Substitutions in a minibinder against a Sulfobacillus Fur family regulator

The binder covered a surface where helices meet strands on a Fur family transcriptional regulator from Sulfobacillus. The strands offered mostly nonpolar side chains, while the helices mixed nonpolar, polar and charged ones. All complexes were modelled, so both the structures and the binding outcomes were predictions rather than measurements.

Target sequence: MMAAHEELLQTALRERGLRVTPDRLHVFRLLEASPLPLSIPALVEEIHDTGMNQTTVYRILELFTAMGVVHPVLIGHGSVGYELIPPFRHHHHHLVCIGCNEVIDLYNCQLEHRLDEIVKPYQYKILYHDIEIHGLCPKCQAKEAEDPGPSAH

Starting binder, 70 residues: SLLEEFRQDIRELRAIVETDPRLSPEKRQLGRAFLVEMAATARLIEENGPDEIYIEMFRFQARNLERVLQ

Predicted starting complex, target first:
């Protein structure tokens, strides 16, 4: 299952005349395996036992950013994390609160099956998909009830 | 000095992050996060000297912020 995304990375590297190195594959696998975006300190911690130095991590992330493989995102406590960009990542299903921008990851195996059924008449091969559901979290719903009016969306 | 150059970079990028009306709220918040990280890296340089690792950290952070601002 994850081999298909790694094959895309290998193809993208070769198309740019770049080698597929063990360090590049390792960083990709760490990002692919994580359910959440990873900060630089988290990535450095994960490579501690690999012999890869910290500056190699920065160089790989810079390369992946330039290739459109990863992008930075805001994570908790105002920190920066990094995550794969489609088609290089496994798909995510998100709930997004339009009141406070909180994001919750959803995972649902049954959704995958139903998407296959929906797409079948079009004879497409599904490579990846993202689904975002926009609404209000319980906290923003409570705030709306407290101040009914223009804060409702 | 290198530290003064980095501090000037922070000031210039902060002005863009805080005042450019074309930035989405999401990009502005991400830009602020990069500025916090760049300031922390500059403090590491001030406290520990301009180790190559800290210089690479700062430059990576700055280039990523510049990409966000595009």
């Amino acid at each position: 299952m994850m081999a298909a995304h790694e094959e895309l990375l290998q193809t993208a590297l070769r198309e740019r005349g770049l080698r597929v190195t063990p360090d590049r594959l390792h960083v990709f696998r760490l990002l692919e395996a994580s359910p959440l975006p990873l900060s630089i300190p988290a990535l450095v911690e994960e490579i501690h036992d690999t012999g890869m130095n910290q500056t190699t991590v920065y160089r790989i992330l810079e390369l992946f950013t330039a290739m459109g493989v990863v992008h930075p995102v805001l994570i908790g406590h105002g920190s920066v994390g990094y995550e794969l960009i489609p088609p290089f990542r496994h798909h995510h299903h998100h709930l997004v609160c339009i009141g406070c921008n909180e994001v919750i990851d959803l995972y649902n195996c049954q959704l995958e099956h139903r998407l296959d059924e929906i797409v079948k008449p079009y004879q497409y091969k599904i490579l990846y998909h993202d689904i975002e559901i926009h609404g209000l979290c319980p906290k923003c719903q409570a705030k709306e009830a407290e101040d009914p009016g223009p804060s409702a969306h | 000095s290198l530290l003064e150059e980095f501090r000037q970079d922070i000031r210039e990028l902060r002005a863009i992050v805080e005042t450019d009306p074309r930035l989405s709220p999401e990009k502005r918040q991400l830009g602020r996060a990069f500025l916090v990280e760049m300031a922390a890296t500059a403090r590491l340089i001030e406290e520990n000297g301009p180790d190559e690792i800290y210089i690479e950290m700062f430059r990576f952070q700055a280039r990523n912020l510049e990409r966000v601002l595009q």

The binder met this surface with its second and third helices. Each design altered the baseline, the best binder up to that point. Substituted residues below belong to the binder, and their contact partners to the target.

The first design changed phenylalanine 34 to tyrosine, glutamate 37 to leucine and phenylalanine 60 to tyrosine. On helix 2, Phe34 had rested against target Pro72 and Val80, and Glu37 against Val80. On helix 3, Phe60 had nestled among Ile40, Tyr58, Leu61, Glu62 and Tyr82. Relative to the baseline, this design was predicted to bind worse. No reliable binding arrangement emerged. Burying a hydroxyl at position 60 may have been costly, but no substitution was isolated.

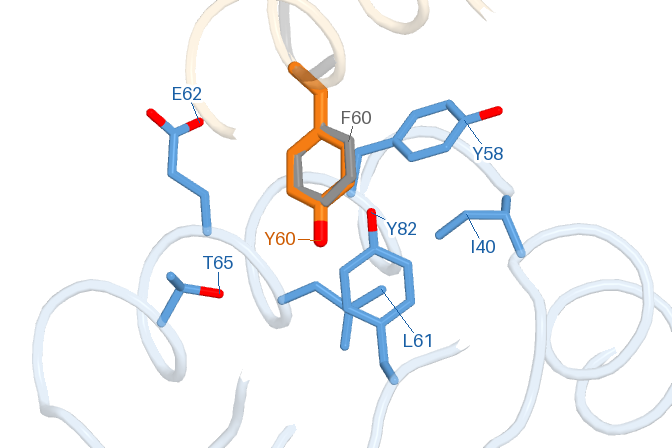
Phenylalanine 60 to tyrosine on the earlier pose, with the old side chain gray, the new one orange, and target residues including Ile40, Tyr58 and Tyr82 blue. The close-ups each come from a single predicted structure, whose polar contacts are dashed; the description keeps to bonds found in a majority of the models.

Next came phenylalanine 34 to leucine alone, replacing the ring against target Pro72 and Val80. Swapped into the baseline, it hardly altered predicted binding and was not kept. Leu34 held only Val80, and binder Phe60 lost Tyr58. Binder Asn64 gained contact with Pro72 and a hydrogen bond to Tyr82, perhaps compensating.

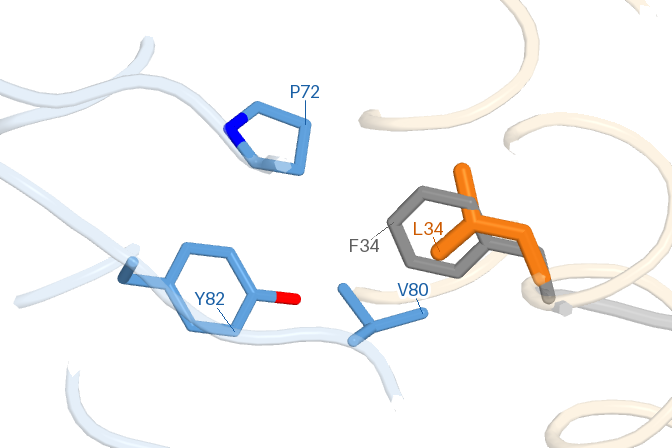
Phenylalanine 34 to leucine, beside target Pro72, Val80 and Tyr82.

Glutamate 37 to serine shortened a side chain lying against target Val80. In this model, the binder appeared no better or worse at binding, and the baseline stayed. The binder sat differently, with Ser37 only grazing Thr65, Val70, His71 and Pro72. The glutamate therefore seemed dispensable, though it may have influenced placement.

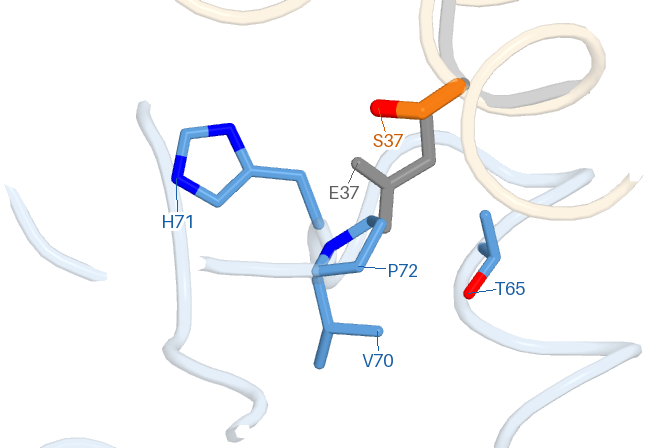
Glutamate 37 to serine near target Thr65, His71 and Pro72, with the old binder overlaid on the new pose.

Alanine 33 to methionine was paired with phenylalanine 34 to methionine. Ala33 had brushed target Leu74, Gly78, Ser79 and Val80, beside Phe34's contacts with Pro72 and Val80. Grafting both onto the baseline loosened its predicted grip. The complex was uncertain; a long side chain at 33 may have crowded the strands.

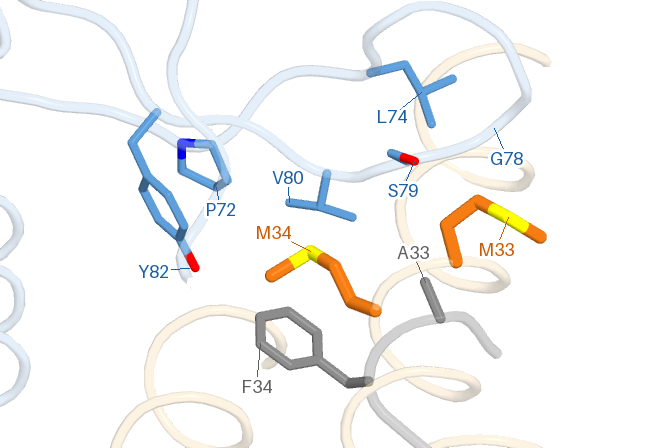
Alanine 33 and phenylalanine 34 to methionine, near target Pro72, Leu74 and Val80.

Phenylalanine 34 to leucine returned with glutamate 37 to leucine, altering two neighbors of target Val80. Note on this pair: predicted binding went down. No dependable pose remained. Since Leu34 alone had been tolerated, Leu37 or the combination was the likely cause.

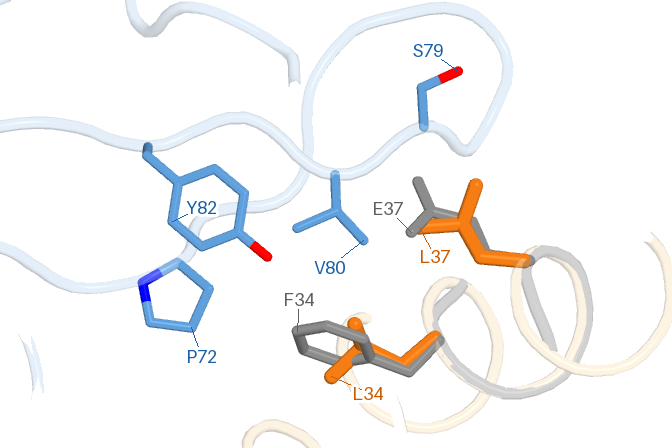
Phenylalanine 34 and glutamate 37 to leucine on the earlier pose, near target Pro72 and Val80.

Leucine 30 to alanine accompanied glutamate 37 to lysine. Leu30 on helix 2 had spanned target Pro72, Val73, Leu74 and Val80, sharing the last with Glu37. Relative to the baseline, the design was expected to bind worse. Its placement was unresolved. Alanine plausibly left the nonpolar strands uncovered, though the charge reversal could also have mattered.

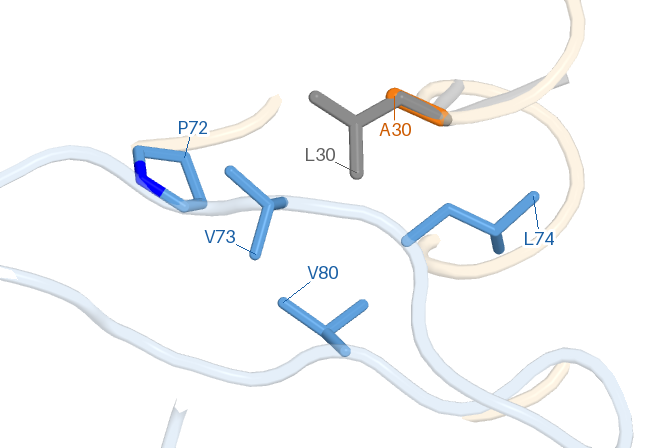
Leucine 30 to alanine on the earlier pose, against target Pro72, Val73, Leu74 and Val80.

On helix 3, a design changed glutamate 52 to glutamine, methionine 57 to phenylalanine and arginine 63 to histidine. The old residues had, respectively, grazed target Arg59, leaned on Tyr58 and formed a salt bridge with Glu62. Swapped into the baseline, the set left predicted binding about the same and was dropped. Gln52 had no steady partner, Phe57 reached Ile40 and Tyr58, and His63 hydrogen-bonded to Glu62. Extra packing may have offset the lost salt bridge.

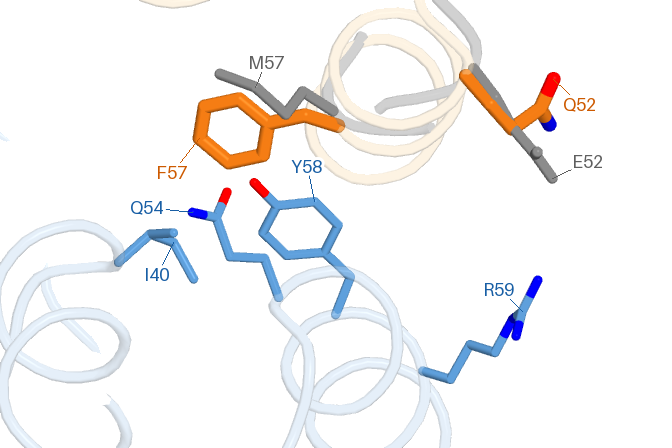
Methionine 57 to phenylalanine and glutamate 52 to glutamine, near target Ile40, Tyr58 and Arg59.

Phenylalanine 34 to tyrosine and phenylalanine 60 to tyrosine were combined with arginine 67 to tyrosine. The rings had occupied the patches around target Pro72 and Tyr58, and Arg67 on helix 3 had touched Thr65. In this model, the binder appeared worse at binding. Without a trustworthy pose, contacts could not explain why.

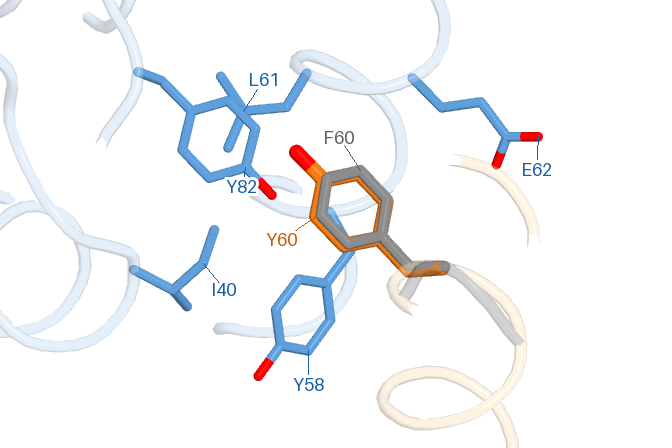
Phenylalanine 60 to tyrosine on the earlier pose, among target Ile40, Tyr58 and Leu61.

Another design changed alanine 33 to aspartate, phenylalanine 60 to tyrosine and valine 68 to alanine. Ala33 and Val68 had only skimmed the target strands, while Phe60 filled the site beside Leu61. Grafting these onto the baseline weakened its predicted grip. No clear pose emerged. Every design with Tyr60 had fared worse, suggesting a poorly accommodated hydroxyl, although it was never tested alone.

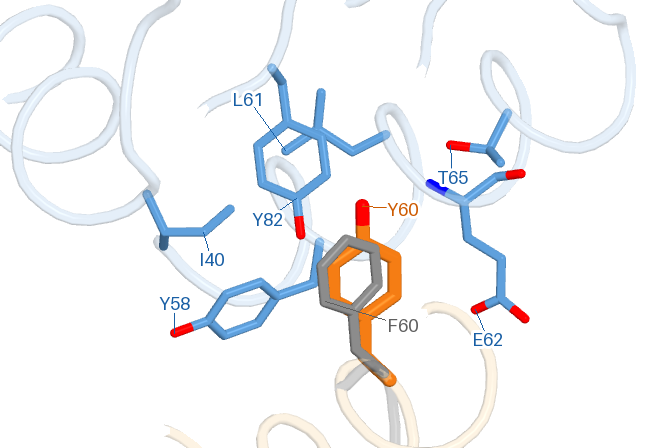
Phenylalanine 60 to tyrosine on the earlier pose, near target Leu61, Glu62 and Tyr82.

Glutamate 26 to tyrosine came with arginine 67 to histidine. Glu26 on helix 2 had lacked a steady partner, and Arg67 had touched target Thr65. Note on this pair: predicted binding went up sharply, making it the baseline. Tyr26 hydrogen-bonded to the Leu74 backbone and lay against Leu74, His94, Val96 and Glu132, while His67 kept Thr65. A ring offering both packing and a hydrogen bond plausibly helped, though the two contributions were not separated.

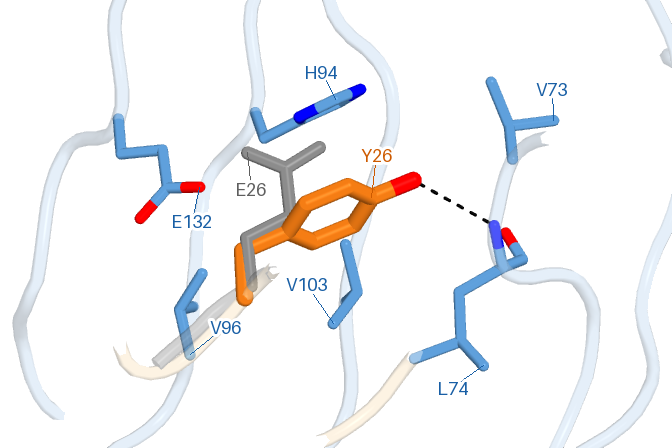
Glutamate 26 to tyrosine near target Leu74, His94, Val96 and Glu132, with the old binder overlaid on the new pose.

Methionine 57 to threonine and phenylalanine 60 to lysine replaced two side chains against target Tyr58. Relative to the baseline, this design was predicted to bind far worse. It could not be placed reliably. Putting a charge into a largely nonpolar site while shortening a neighbor was a likely penalty.

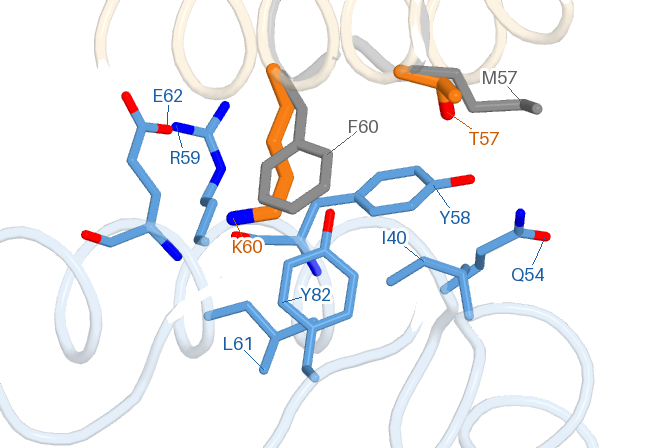
Phenylalanine 60 to lysine and methionine 57 to threonine on the earlier pose, near target Ile40, Tyr58 and Leu61.

Tyrosine 26 to leucine, glutamate 37 to arginine and phenylalanine 60 to tryptophan altered contacts around target Leu74, Val80 and Tyr58, respectively. Swapped into the baseline, they severely impaired predicted binding. The pose was uncertain. Leucine could not supply tyrosine's hydrogen bond, and tryptophan may have been too bulky.

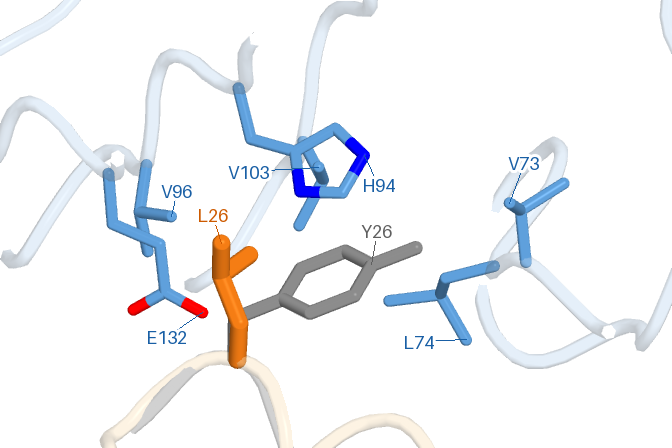
Tyrosine 26 to leucine on the earlier pose, beside target Leu74, His94 and Val96.

Glutamine 29 to arginine on helix 2 accompanied isoleucine 53 to leucine on helix 3. Gln29 had grazed target Leu74, Val96 and Asn101, and Ile53 had grazed Gln54, Thr55 and Tyr58. In this model, the binder appeared better at binding, and both substitutions were kept. Arg29 stayed peripheral, while Leu53 settled against Gln54, perhaps because its different branching fitted better.

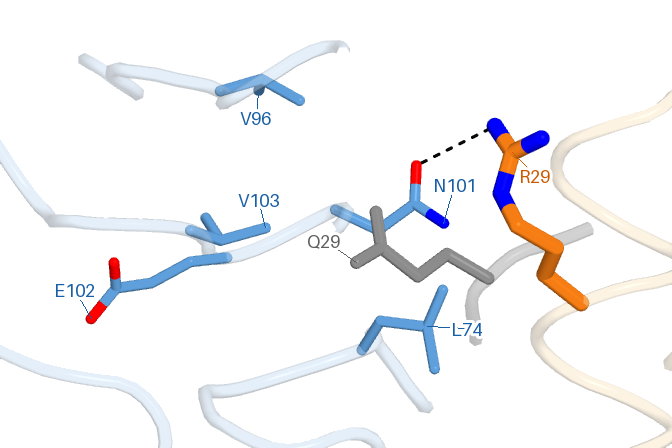
Glutamine 29 to arginine, near target Leu74, Val96 and Asn101.

Leucine 53 to tyrosine and glutamate 56 to histidine replaced the helix 3 partners of target Gln54 and Thr55. Grafting them onto the baseline greatly loosened its predicted grip. No convincing complex formed, possibly because two rings crowded the target helix.

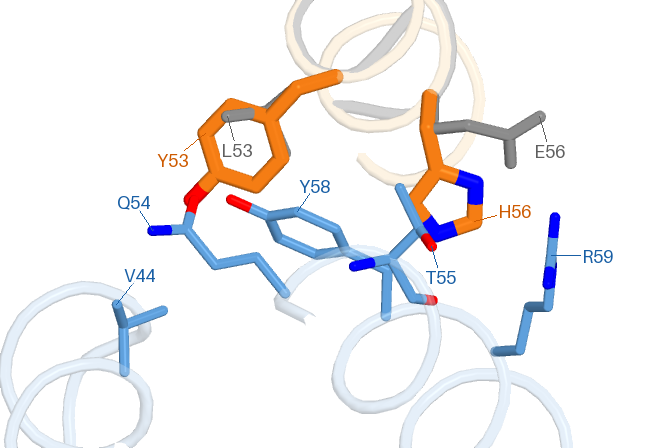
Leucine 53 to tyrosine and glutamate 56 to histidine on the earlier pose, facing target Gln54, Thr55 and Tyr58.

Glutamate 56 to valine changed only the residue against target Thr55. Note on this substitution: predicted binding went up, and it entered the baseline. Val56 touched both Thr55 and Tyr58. Binder Leu53 also reached Thr55, and binder Glu52 formed a salt bridge with Arg59. A compact nonpolar side chain apparently suited the threonine methyl and tyrosine ring better than a carboxylate did.

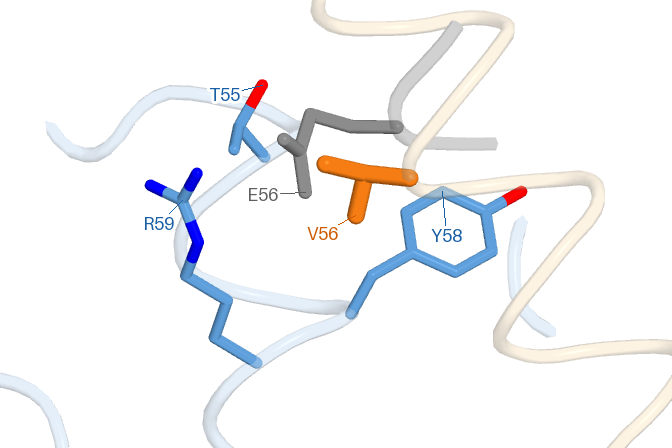
Glutamate 56 to valine, beside target Thr55, Tyr58 and Arg59.

Tyrosine 26 to glutamate was paired with phenylalanine 34 to tyrosine. In this baseline, Tyr26 hydrogen-bonded to the target Leu74 backbone and contacted Leu74, Val96 and His134, while Phe34 covered Pro72 and Val80. Relative to the baseline, the design was predicted to bind worse. Glu26 made no lasting contact. Tyr34 kept both partners and hydrogen-bonded to Tyr82, and binder Arg29 reached Leu74, but these gains seemingly fell short.

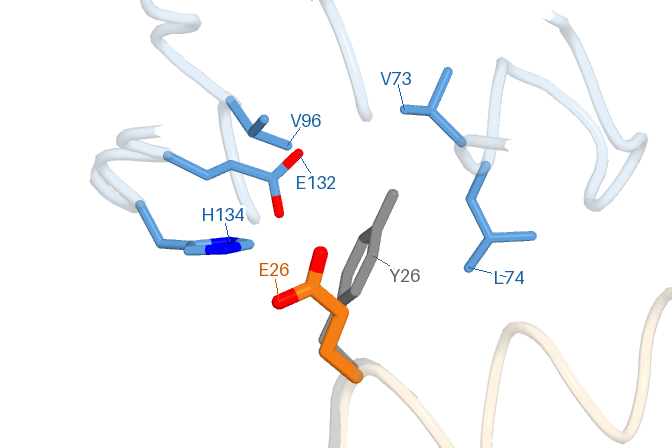
Tyrosine 26 to glutamate, near target Leu74, Val96 and His134.

Tyrosine 26 to glutamine alone removed the ring from target Leu74, Val96 and His134. Swapped into the baseline, it impaired predicted binding. Gln26 merely brushed Glu132; binder Arg29 gained Leu74, and binder Leu53 lost Thr55. This supported a contribution from the tyrosine's packing and hydrogen bond.

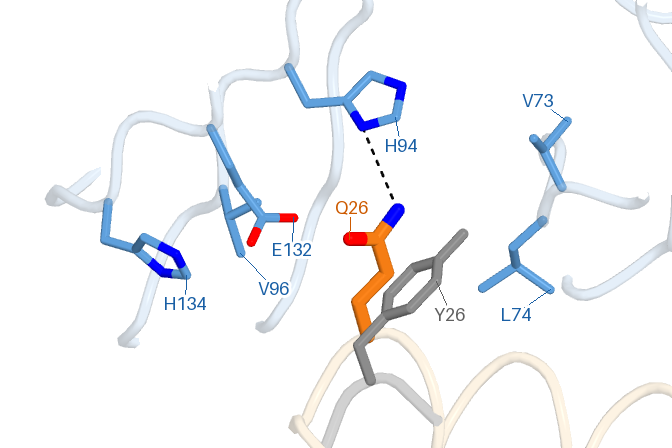
Tyrosine 26 to glutamine, near target Leu74, Glu132 and His134.

Glutamine 8 to arginine, tyrosine 26 to glutamate and asparagine 64 to glutamine came together. Gln8 on helix 1 had no steady partner, Tyr26 held the target Leu74 patch, and Asn64 on helix 3 skimmed Thr65, Pro72 and Tyr82. In this model, the binder appeared better at binding and became the baseline. Arg8 and Glu26 made no stable contacts, but Gln64 lay against Thr65 and hydrogen-bonded to it, with binder His67 also settling there. Binder Glu52 lost its salt bridge, and binder Leu53 lost Thr55 and Tyr58. Glutamine's longer reach may have helped, but the contacts did not fully explain a gain despite losing Tyr26.

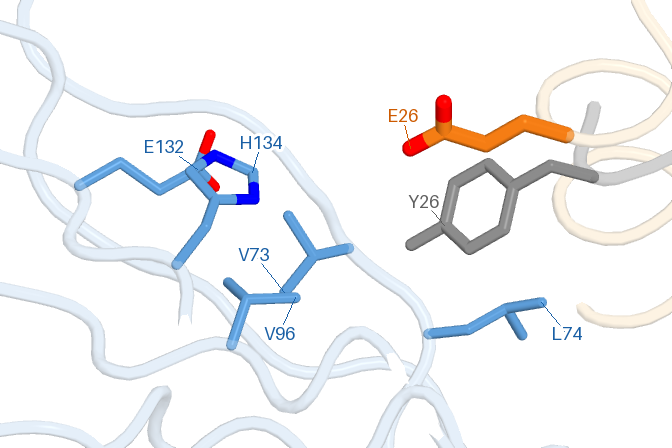
Tyrosine 26 to glutamate, beside target Leu74, Val96 and Glu132.

Leucine 30 to valine accompanied valine 68 to tryptophan. Leu30 had covered target Pro72, Val73, Leu74 and Val80, while Val68 on helix 3 grazed Pro72. Grafting both onto the baseline loosened its predicted grip. Trp68 pressed against Pro72 and binder Glu37 hydrogen-bonded to the Val80 backbone, but Val30 scarcely reached the strands. That lost packing probably outweighed the additions.

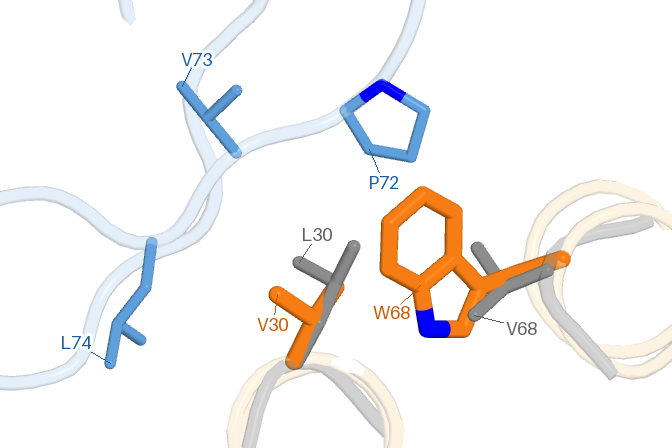
Leucine 30 to valine and valine 68 to tryptophan near target Pro72, Val73 and Leu74, with the old binder overlaid on the new pose.

The best design overall differed from the start by Arg8, Arg29, Leu53, Val56, Gln64 and His67. It had a confidently modelled interface and was predicted to bind far better than the start.

Final sequence: SLLEEFRRDIRELRAIVETDPRLSPEKRRLGRAFLVEMAATARLIEENGPDELYIVMFRFQARQLEHVLQ

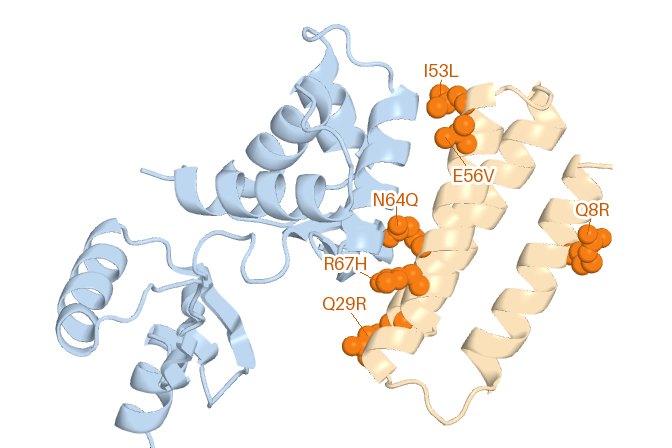
The final complex, with the target pale blue, the binder pale orange and side chains differing from the start as orange spheres.

The predictions favored a nonpolar core, with binder Leu30 across the target strands, Phe34 beside it (leucine was tolerated), and Phe60 among target Ile40, Tyr58, Leu61, Glu62 and Tyr82. Along helix 3, they favored leucine at 53, compact valine at 56 and a sizeable nonpolar residue at 57, followed by polar partners: binder Arg63 for target Glu62, and binder Gln64 and His67 for target Thr65. Tyrosine at 26 offered an additional anchor, though the best design lacked it. The predictions disfavored designs that shortened position 30, enlarged 33, put leucine or a positive charge at 37, placed rings at both 53 and 56, or replaced Phe60 with tyrosine, lysine or tryptophan. These cautions came from combined substitutions, so each one's share remained an inference.